# Antibody Fv edits at a surface of archaeal adenosylmethionine decarboxylase

The binder covers a patch of archaeal adenosylmethionine decarboxylase where strands meet neighbouring helices, mixing lysines, arginines and glutamates with nonpolar side chains. Every structure and binding verdict here comes from computation, not experiment.

Target: MNGQHFILDAVCGTEERAKLDDEKLMQKVLSELPDVIKMNKLAAPFIVRGAEHNPGLTGVAIIETSNIVLHTFTETGKFSLDIFSVRQIDEEKVLEYMREKFNFKILRRNMFERL

Starting Fv: VH: EVQLQESGPSLVKPSQTLSLTCSVTGDFFTADLDSWIRKFPGNKLEYMGYILDEDVINYHPSLKSRISITRDTSKNQYYLQLNSVTTEDTATYYCARGFLEYWGQGTSVTVSS VL: DIVLTQSPATLSVTPGDSVSLSCRASQSVYKELHWYQQKSHESPRLLIKYTTQSLSGIPSRFSGSGSGTDFTLSINSVETEDFGMYFCQQDDSESSTFGGGTKLEIK

Here is the predicted structure of the unmutated complex.
Amino acid sequence: MNGQHFILDAVCGTEERAKLDDEKLMQKVLSELPDVIKMNKLAAPFIVRGAEHNPGLTGVAIIETSNIVLHTFTETGKFSLDIFSVRQIDEEKVLEYMREKFNFKILRRNMFERL
Amino acid sequence: EVQLQESGPSLVKPSQTLSLTCSVTGDFFTADLDSWIRKFPGNKLEYMGYILDEDVINYHPSLKSRISITRDTSKNQYYLQLNSVTTEDTATYYCARGFLEYWGQGTSVTVSS
Amino acid sequence: DIVLTQSPATLSVTPGDSVSLSCRASQSVYKELHWYQQKSHESPRLLIKYTTQSLSGIPSRFSGSGSGTDFTLSINSVETEDFGMYFCQQDDSESSTFGGGTKLEIK
């Protein structure tokens, strides 16, 4: 069993920035991404609003032996997505899902082997 | 419909600064990722850089020491400044918006003595 | 930087022919590959984004395929209005790059 870690850093256009501060949208994304990567959720996503000096959201999906973290930076229109899974991650499906939710330019993406 | 128009000098002397303006108009005008691209003689395109806002700016590595892209949202304009030009900077310069969905007509710039 | 190599450099065809234009990336760009047409005296025009997605108003004879490092723009039954330059662009990194172009010309 070879686990993976997928990293996506991206920047959204100005019209998309409201989405980066939308707690309901982050809840939806973090509730649906586990299904995209075929993993069982253990809890509802946990979402925290950032400090005044670093506005944005951080959300975590806690899934069986795995996790998904999404961090948004509303001042710069950026987001960082981290997926750790004990299974292989279907990168194409993750990217398709994210494109459905956000219009963005990829800054970096990486896939590493874990475990 | 979004429209972009480049303006600026068509002739610049070597070692001078090239300054271009992109004016943006249209029915549903919003700021977005604003880019400069140039086309050299011989049909080679180069993505020079973009600005999304004052904190999100990216430049082509080979231009980083002499390029500046800025924006004035109150005028719906954004700008290219390229310092210390040489004849190798002779090109048609384009502005573009929306992840290169909308392009200006292009402006031909010659760098010559 | 990610280098995009387009081939052939020039493609001479008769209207009605079907053609394929190649773009090869020096490393995987996943599906973050876009195609542009530039006719004489015009600015570039985005035809296909994200490998396969046609822009509104683009004739159905244009289609894109590929992934990773190998990408193709296909034109079924070339029309006289299709002659010009075709460029690919990768957008999978901070430093986006263009291919060297393919000139589609009448034979």
């Amino acid at each position: 069993m070879n686990g993976q870690h997928f990293i996506l850093d991206a920047v959204c256009g100005t019209e998309e920035r409201a989405k980066l501060d939308d707690e309901k949208l982050m809840q939806k994304v973090l509730s649906e991404l586990p299904d995209v990567i075929k993993m069982n959720k253990l809890a509802a996503p946990f979402i925290v609003r950032g400090a005044e000096h670093n506005p944005g959201l951080t959300g975590v999906a806690i899934i069986e032996t795995s996790n998904i973290v999404l961090h948004t930076f509303t001042e710069t229109g950026k987001f960082s997505l981290d997926i750790f899974s004990v299974r292989q991650i279907d990168e194409e499906k993750v990217l398709e899902y994210m494109r459905e939710k956000f219009n963005f330019k990829i800054l970096r993406r990486n896939m590493f082997e874990r475990l | 419909e979004v429209q972009l128009q480049e303006s600026g000098p068509s002739l610049v002397k070597p070692s001078q600064t090239l300054s271009l303006t992109c004016s943006v108009t249209g029915d549903f005008f919003t700021a977005d990722l604003d880019s400069w691209i140039r086309k050299f003689p011989g049909n080679k395109l180069e993505y020079m850089g973009y600005i999304l806002d004052e904190d999100v700016i990216n430049y082509h590595p080979s231009l980083k020491s002499r390029i500046s892209i800025t924006r004035d949202t109150s005028k719906n304009q954004y700008y290219l400044q390229l310092n210390s030009v040489t004849t190798e900077d002779t090109a048609t310069y384009y502005c573009a918006r929306g992840f290169l969905e909308y392009w200006g007509q292009g402006t031909s710039v010659t760098v010559s003595s | 930087d990610i280098v995009l190599t387009q081939s052939p450099a020039t493609l001479s065809v008769t209207p009605g022919d079907s053609v394929s234009l190649s773009c090869r990336a020096s490393q995987s760009v996943y599906k973050e590959l876009h195609w542009y047409q530039q006719k004489s005296h015009e600015s570039p025009r985005l035809l296909i984004k994200y490998t396969t997605q046609s822009l509104s108003g683009i004739p159905s004879r244009f289609s894109g395929s590929g992934s990773g490092t190998d990408f193709t723009l296909s034109i079924n039954s070339v029309e006289t209005e299709d002659f010009g330059m075709y460029f690919c662009q990768q957008d999978d990194s901070e430093s986006s790059t263009f291919g060297g172009g393919t000139k589609l010309e009448i034979k």

Binder residues are marked VH or VL, and all others belong to the target. Numbering runs sequentially along each chain rather than following an antibody scheme. Each candidate is built from and compared with the baseline, the best design so far.

Candidate 1. With VH Leu52Phe and VL Ser96Glu, the Fv is expected to be a weaker binder. In CDR-H2, the ring keeps leucine's contact with Val11 and adds Cys12, while the CDR-L3 glutamate forms a salt bridge with Lys105. However, VH Val56 leaves Lys78, and VL Tyr30 loses Leu95 and its hydrogen bond to the Glu92 backbone. These losses may outweigh the gains.

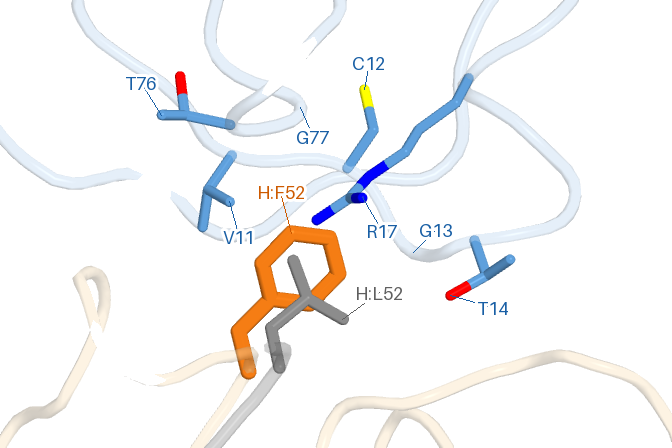
VH Leu52Phe near target Val11 and Cys12, with the old side chain gray, the new one orange and target residues blue. Here and below, any dashes link polar atoms that lie close in one sampled model; the text goes by what most predictions agree on, which may be fewer bonds.

Candidate 2. VH Val56Thr and VH Phe99Leu together give a predicted stronger binder. Threonine, similar in size to valine but bearing a hydroxyl, turns a packing contact with Lys78 into a hydrogen bond. The CDR-H3 leucine retains Phe104 and Lys105 and trades Asn103 for Gly13. CDR-H1 also gains contacts with Thr14 and Arg17. Both edits enter the baseline, their separate contributions unresolved.

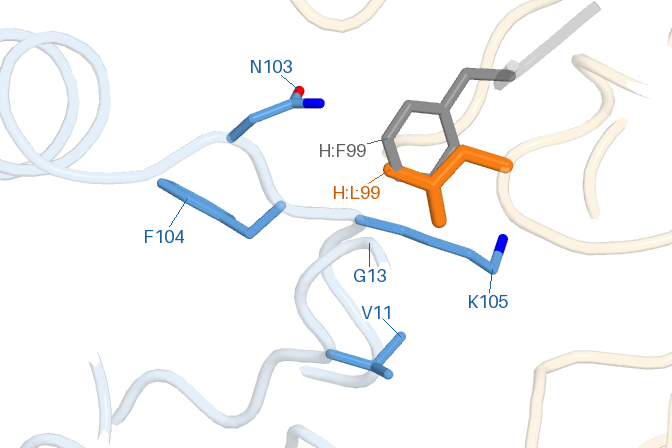
VH Phe99Leu beside target Gly13, Asn103, Phe104 and Lys105.

Candidate 3. Combining VL Glu32Asp with VL Asp91Glu is expected to weaken binding. The acids keep their salt bridges, to Arg99 and Lys105 respectively, but the shorter VL Asp32 no longer touches Ile106. VL Tyr30 loses its hydrogen bonds to the Glu92 and Glu96 backbone. Side-chain length may matter even when charge is conserved.

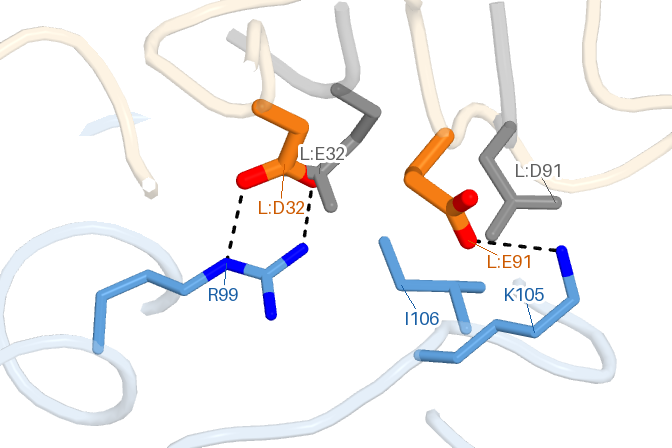
VL Glu32Asp and VL Asp91Glu with target Arg99, Lys105 and Ile106.

Candidate 4. VH Leu99Phe with VL Asp91Tyr yields a weaker binder in the prediction. The restored phenylalanine spreads onto Val11, Cys12 and Asn103. The tyrosine lies against Lys105 but cannot replace aspartate's salt bridge, and VL Tyr30 again loses its bonds to the target backbone. The missing charge is a plausible cause, though neither edit is isolated.

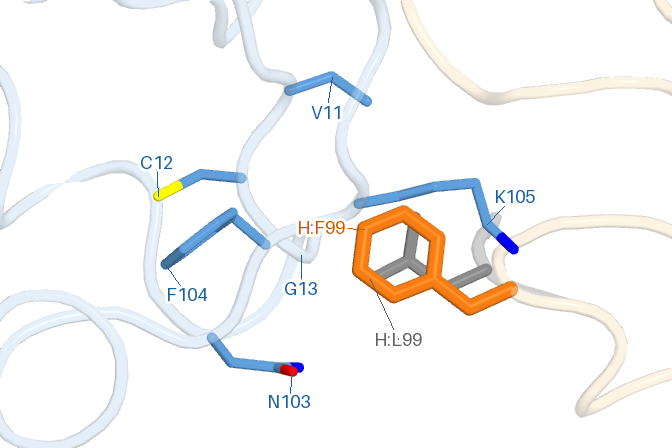
VH Leu99Phe among target Val11, Cys12, Gly13, Asn103, Phe104 and Lys105.

Candidate 5. The pair VH Leu33Gly and VH Leu99Tyr is expected to make a far weaker binder, and no reliable bound arrangement emerges. Both leucines rest against Lys105 in the baseline. Glycine removes that support and may loosen CDR-H1, while tyrosine brings bulk and a hydroxyl to CDR-H3. Either could be responsible.

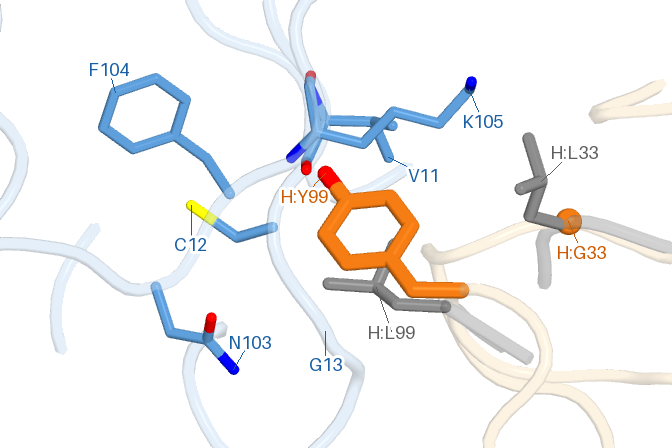
VH Leu33Gly and VH Leu99Tyr laid onto the baseline's pose, near target Val11, Gly13, Phe104 and Lys105.

Candidate 6. VH Asp32Glu plus VL Glu32Asp lowers predicted affinity. The longer CDR-H1 acid keeps its hydrogen bond to Thr14 and reaches Arg17 for a salt bridge, and VL Lys31 pairs with Glu96. As in candidate 3, however, VL Asp32 gives up Ile106 and VL Tyr30 loses its bonds to the target backbone. The shared VL edit is a suspect, but it is never tested alone.

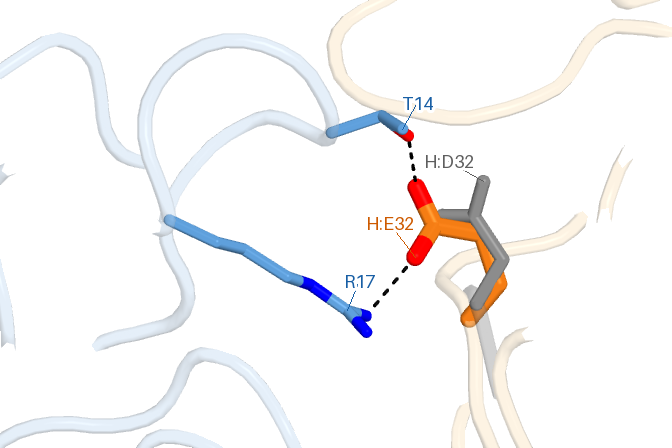
VH Asp32Glu beside target Thr14 and Arg17.

Candidate 7. On its own, VH Leu52Ala is expected to produce a weaker binder. Leucine lies against Val11 and Lys78, whereas alanine makes no lasting target contact. VH Leu33 picks up Val11, but VH Leu99 loses Gly13 and the VL Tyr30 hydrogen bonds disappear. A methyl group seems too small to fill this site.

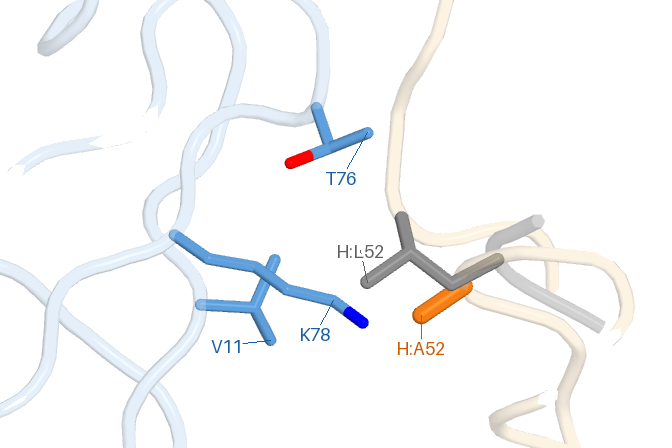
VH Leu52Ala near target Val11, Thr76 and Lys78.

Candidate 8. VH Leu99Gln also stands alone, and the expected result is a weaker binder. Glutamine holds on to Lys105 but loses Gly13 and Phe104. Its polar amide probably suits this spot less well than leucine's branched hydrocarbon.

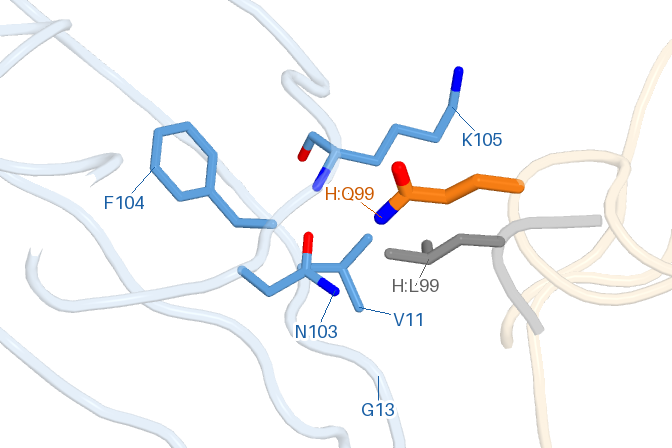
VH Leu99Gln near target Gly13, Phe104 and Lys105.

Candidate 9. The edit VH Leu52Gln is predicted to make a far weaker binder. The complex cannot be modelled with confidence, so no new contacts can be assigned. Since alanine costs less, lost leucine packing seems an incomplete explanation. Burying an amide against Val11 may carry an added penalty.

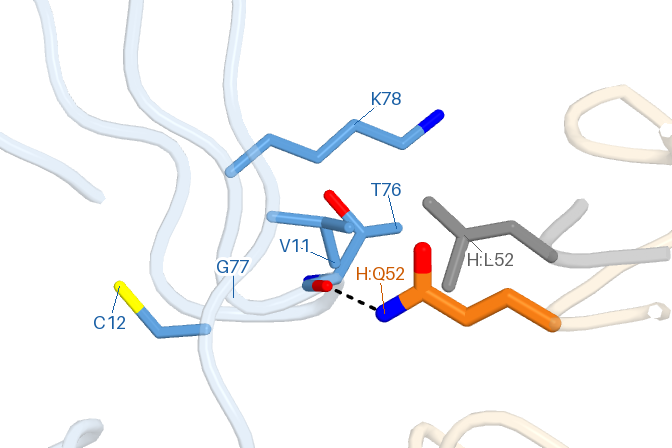
VH Leu52Gln near target Val11, Cys12 and Lys78.

Candidate 10. With VL Tyr30His and VL Asp91Trp, weaker binding is expected. The CDR-L1 histidine touches and hydrogen-bonds to Glu92, but lacks tyrosine's contact with Leu95 and its bonds to the helix backbone. Tryptophan leans on Lys105 without a salt bridge, and VH Leu33 loses that lysine. Together with candidate 4, this hints that a ring is a poor substitute for the acid at VL 91.

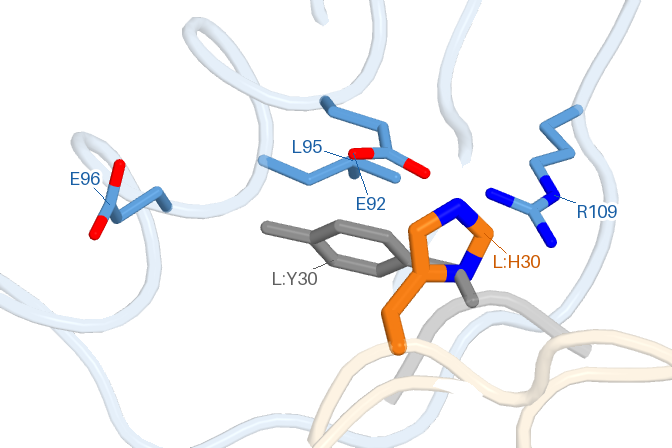
VL Tyr30His beside target Glu92, Leu95 and Glu96.

Candidate 11. VL Tyr30Phe and VL Asp92Leu give what is expected to be a far stronger binder. Phenylalanine forgoes tyrosine's hydrogen bonds and lies along the helix at Glu91, Glu92 and Leu95. The CDR-L3 leucine replaces a salt bridge to Arg109 with packing and a hydrogen bond from its own backbone. Nonpolar contact with the carbon portions of charged side chains may be worth more here than the polar links it displaces. Both edits join the baseline and share the credit. The VL Tyr30 bonds and the contact between VL Glu32 and Ile106 are gone here too, so their loss need not explain earlier setbacks.

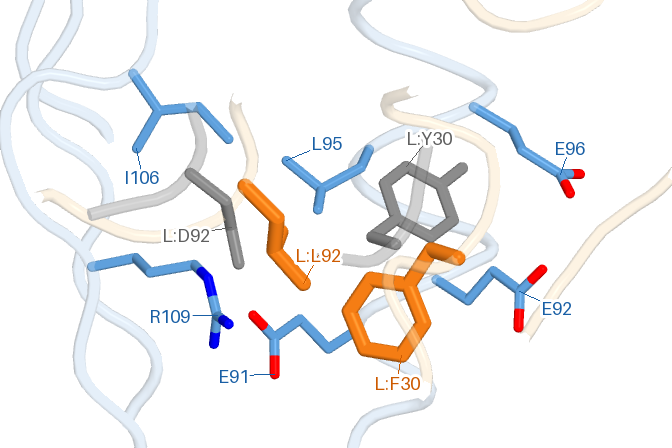
VL Tyr30Phe and VL Asp92Leu with target Glu91, Glu92, Leu95 and Arg109.

Candidate 12. After VL Tyr50Leu, the Fv is expected to be a stronger binder. This CDR-L2 tyrosine hydrogen-bonds to Arg99, Asn103 and the Phe104 backbone, whereas leucine only rests against Arg99. VH Asp32 also loses its bond to Thr14. The contacts do not explain the gain, although tyrosine's bonds may fail to repay the cost of stripping water from its hydroxyl. The edit is carried forward.

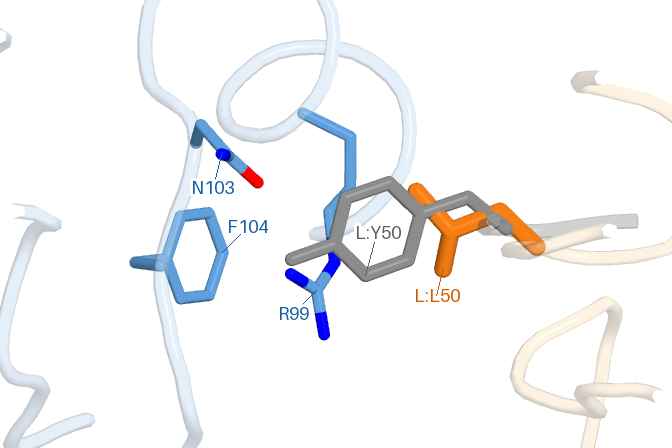
VL Tyr50Leu beside target Arg99, Asn103 and Phe104.

Candidate 13. VH Asp55Glu with the reversion VL Leu50Tyr is a predicted weaker binder. Neither acid at VH 55 engages the target consistently. Tyrosine recovers its hydrogen bonds, while VL Glu94 loses its salt bridge to Arg108. The result agrees with the preference for leucine in candidate 12.

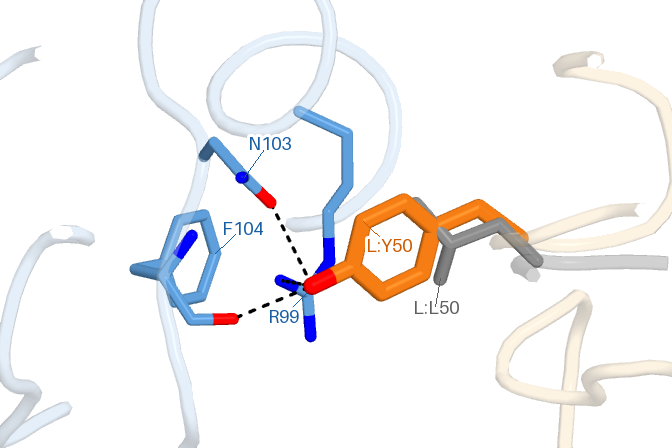
VL Leu50Tyr beside target Arg99, Asn103 and Phe104.

Candidate 14. VH Ala31Gly and VL Gln53Lys leave expected binding about unchanged. Alanine's backbone hydrogen bond to Arg17 gives way to glancing contact with Arg17 and Thr76. The CDR-L2 lysine bonds to the Arg99 backbone, where glutamine had no stable partner. These changes may cancel or simply matter little, and neither edit is kept.

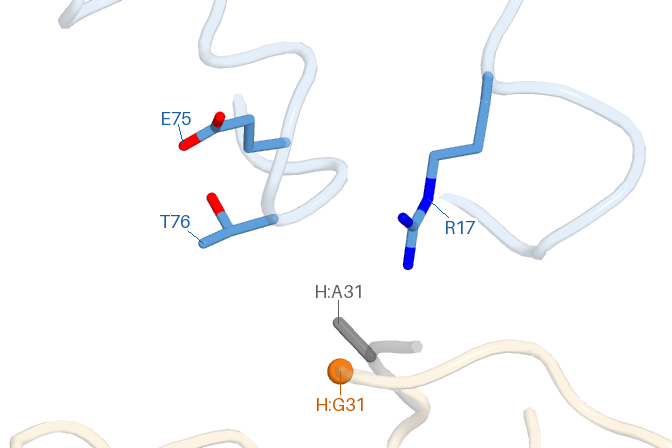
VH Ala31Gly near target Arg17, Glu75 and Thr76.

Candidate 15. With VH Ala31Gly alone, the Fv is expected to be a comparable binder. This time the backbone bond to Arg17 survives, and VH Asp32 regains Thr14. Alanine's methyl group appears to contribute little, and the baseline stands.

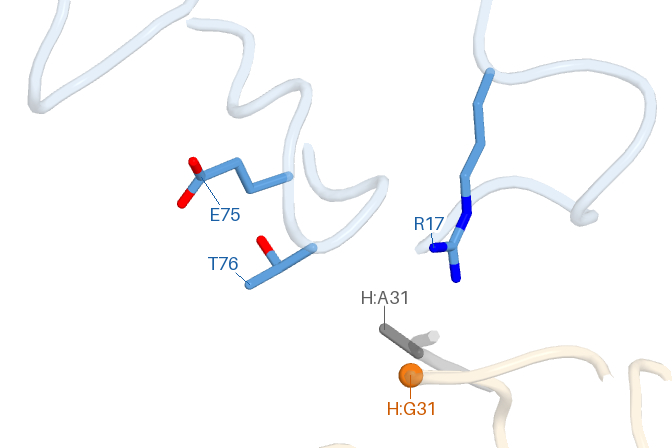
The single edit VH Ala31Gly near target Arg17, Glu75 and Thr76.

Candidate 16. VL Glu94Gln makes essentially no difference to predicted binding. Glutamate lies against Arg108 and forms a salt bridge with it, while glutamine merely grazes Leu107. This CDR-L3 charge pair seems dispensable, perhaps because water competes for it. The edit is not retained.

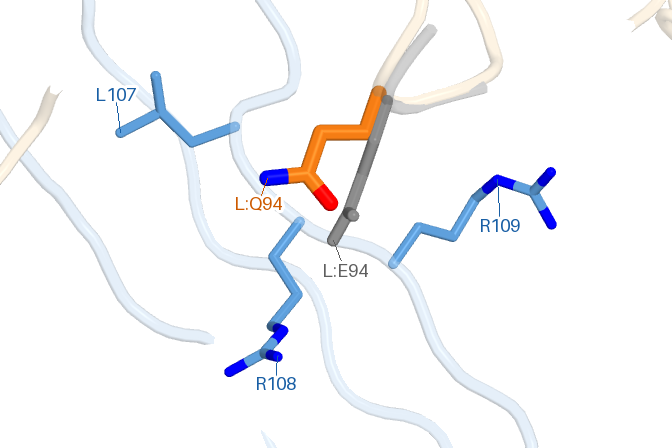
VL Glu94Gln near target Leu107, Arg108 and Arg109.

Candidate 17. VH Gly98Asp is expected to bind about as well as the baseline. Where the CDR-H3 glycine makes no persistent contact, aspartate touches Thr14 and hydrogen-bonds to its side chain and backbone. The cost of desolvating the acid may offset those bonds, and the baseline is unchanged.

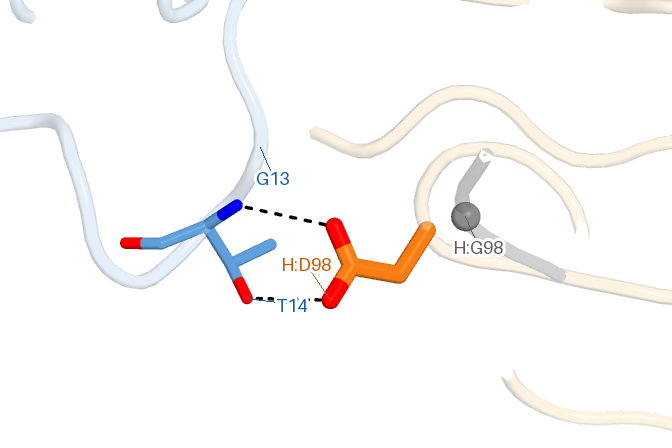
VH Gly98Asp beside target Gly13 and Thr14.

The best design overall is candidate 12, carrying VH Val56Thr, VH Phe99Leu, VL Tyr30Phe, VL Tyr50Leu and VL Asp92Leu. Its interface is modelled with confidence, and it is expected to be a far stronger binder than the starting Fv.

Final Fv: VH: EVQLQESGPSLVKPSQTLSLTCSVTGDFFTADLDSWIRKFPGNKLEYMGYILDEDTINYHPSLKSRISITRDTSKNQYYLQLNSVTTEDTATYYCARGLLEYWGQGTSVTVSS VL: DIVLTQSPATLSVTPGDSVSLSCRASQSVFKELHWYQQKSHESPRLLIKLTTQSLSGIPSRFSGSGSGTDFTLSINSVETEDFGMYFCQQDLSESSTFGGGTKLEIK

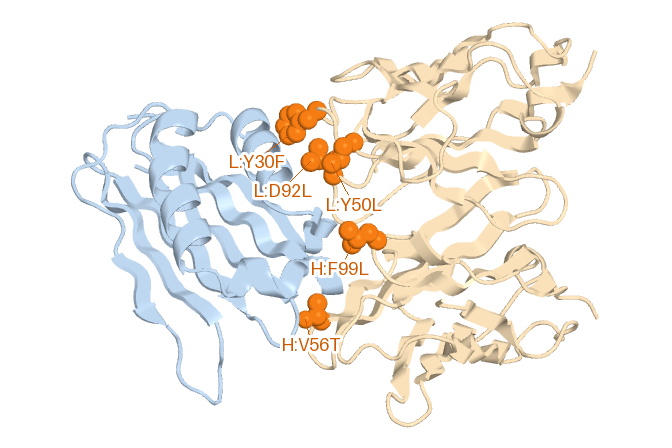
The final complex, with the target pale blue, the binder pale orange and side chains that differ from the start as orange spheres.

For this target, the predictions favor nonpolar packing around a few well-placed polar contacts. Single edits give the clearest support to leucine at VH 52 against Val11 and Lys78, at VH 99 against Phe104 and Lys105, and at VL 50 against Arg99. Paired edits support VL Phe30 along the Glu91 to Leu95 helix, VL Leu92 against Arg109, and VH Thr56 bonding to Lys78. They also suggest keeping VH Leu33 and VL Asp91 at Lys105, and VL Glu32 opposite Arg99.

The predictions disfavor glutamine at VH 52 or VH 99, alanine at VH 52, tyrosine at VL 50 and, less certainly, aromatic rings at VL 91. VH 31, VH 98 and VL 94 tolerate the changes tried. On this charged surface, an extra hydrogen bond or salt bridge is not in itself a sign of higher predicted affinity.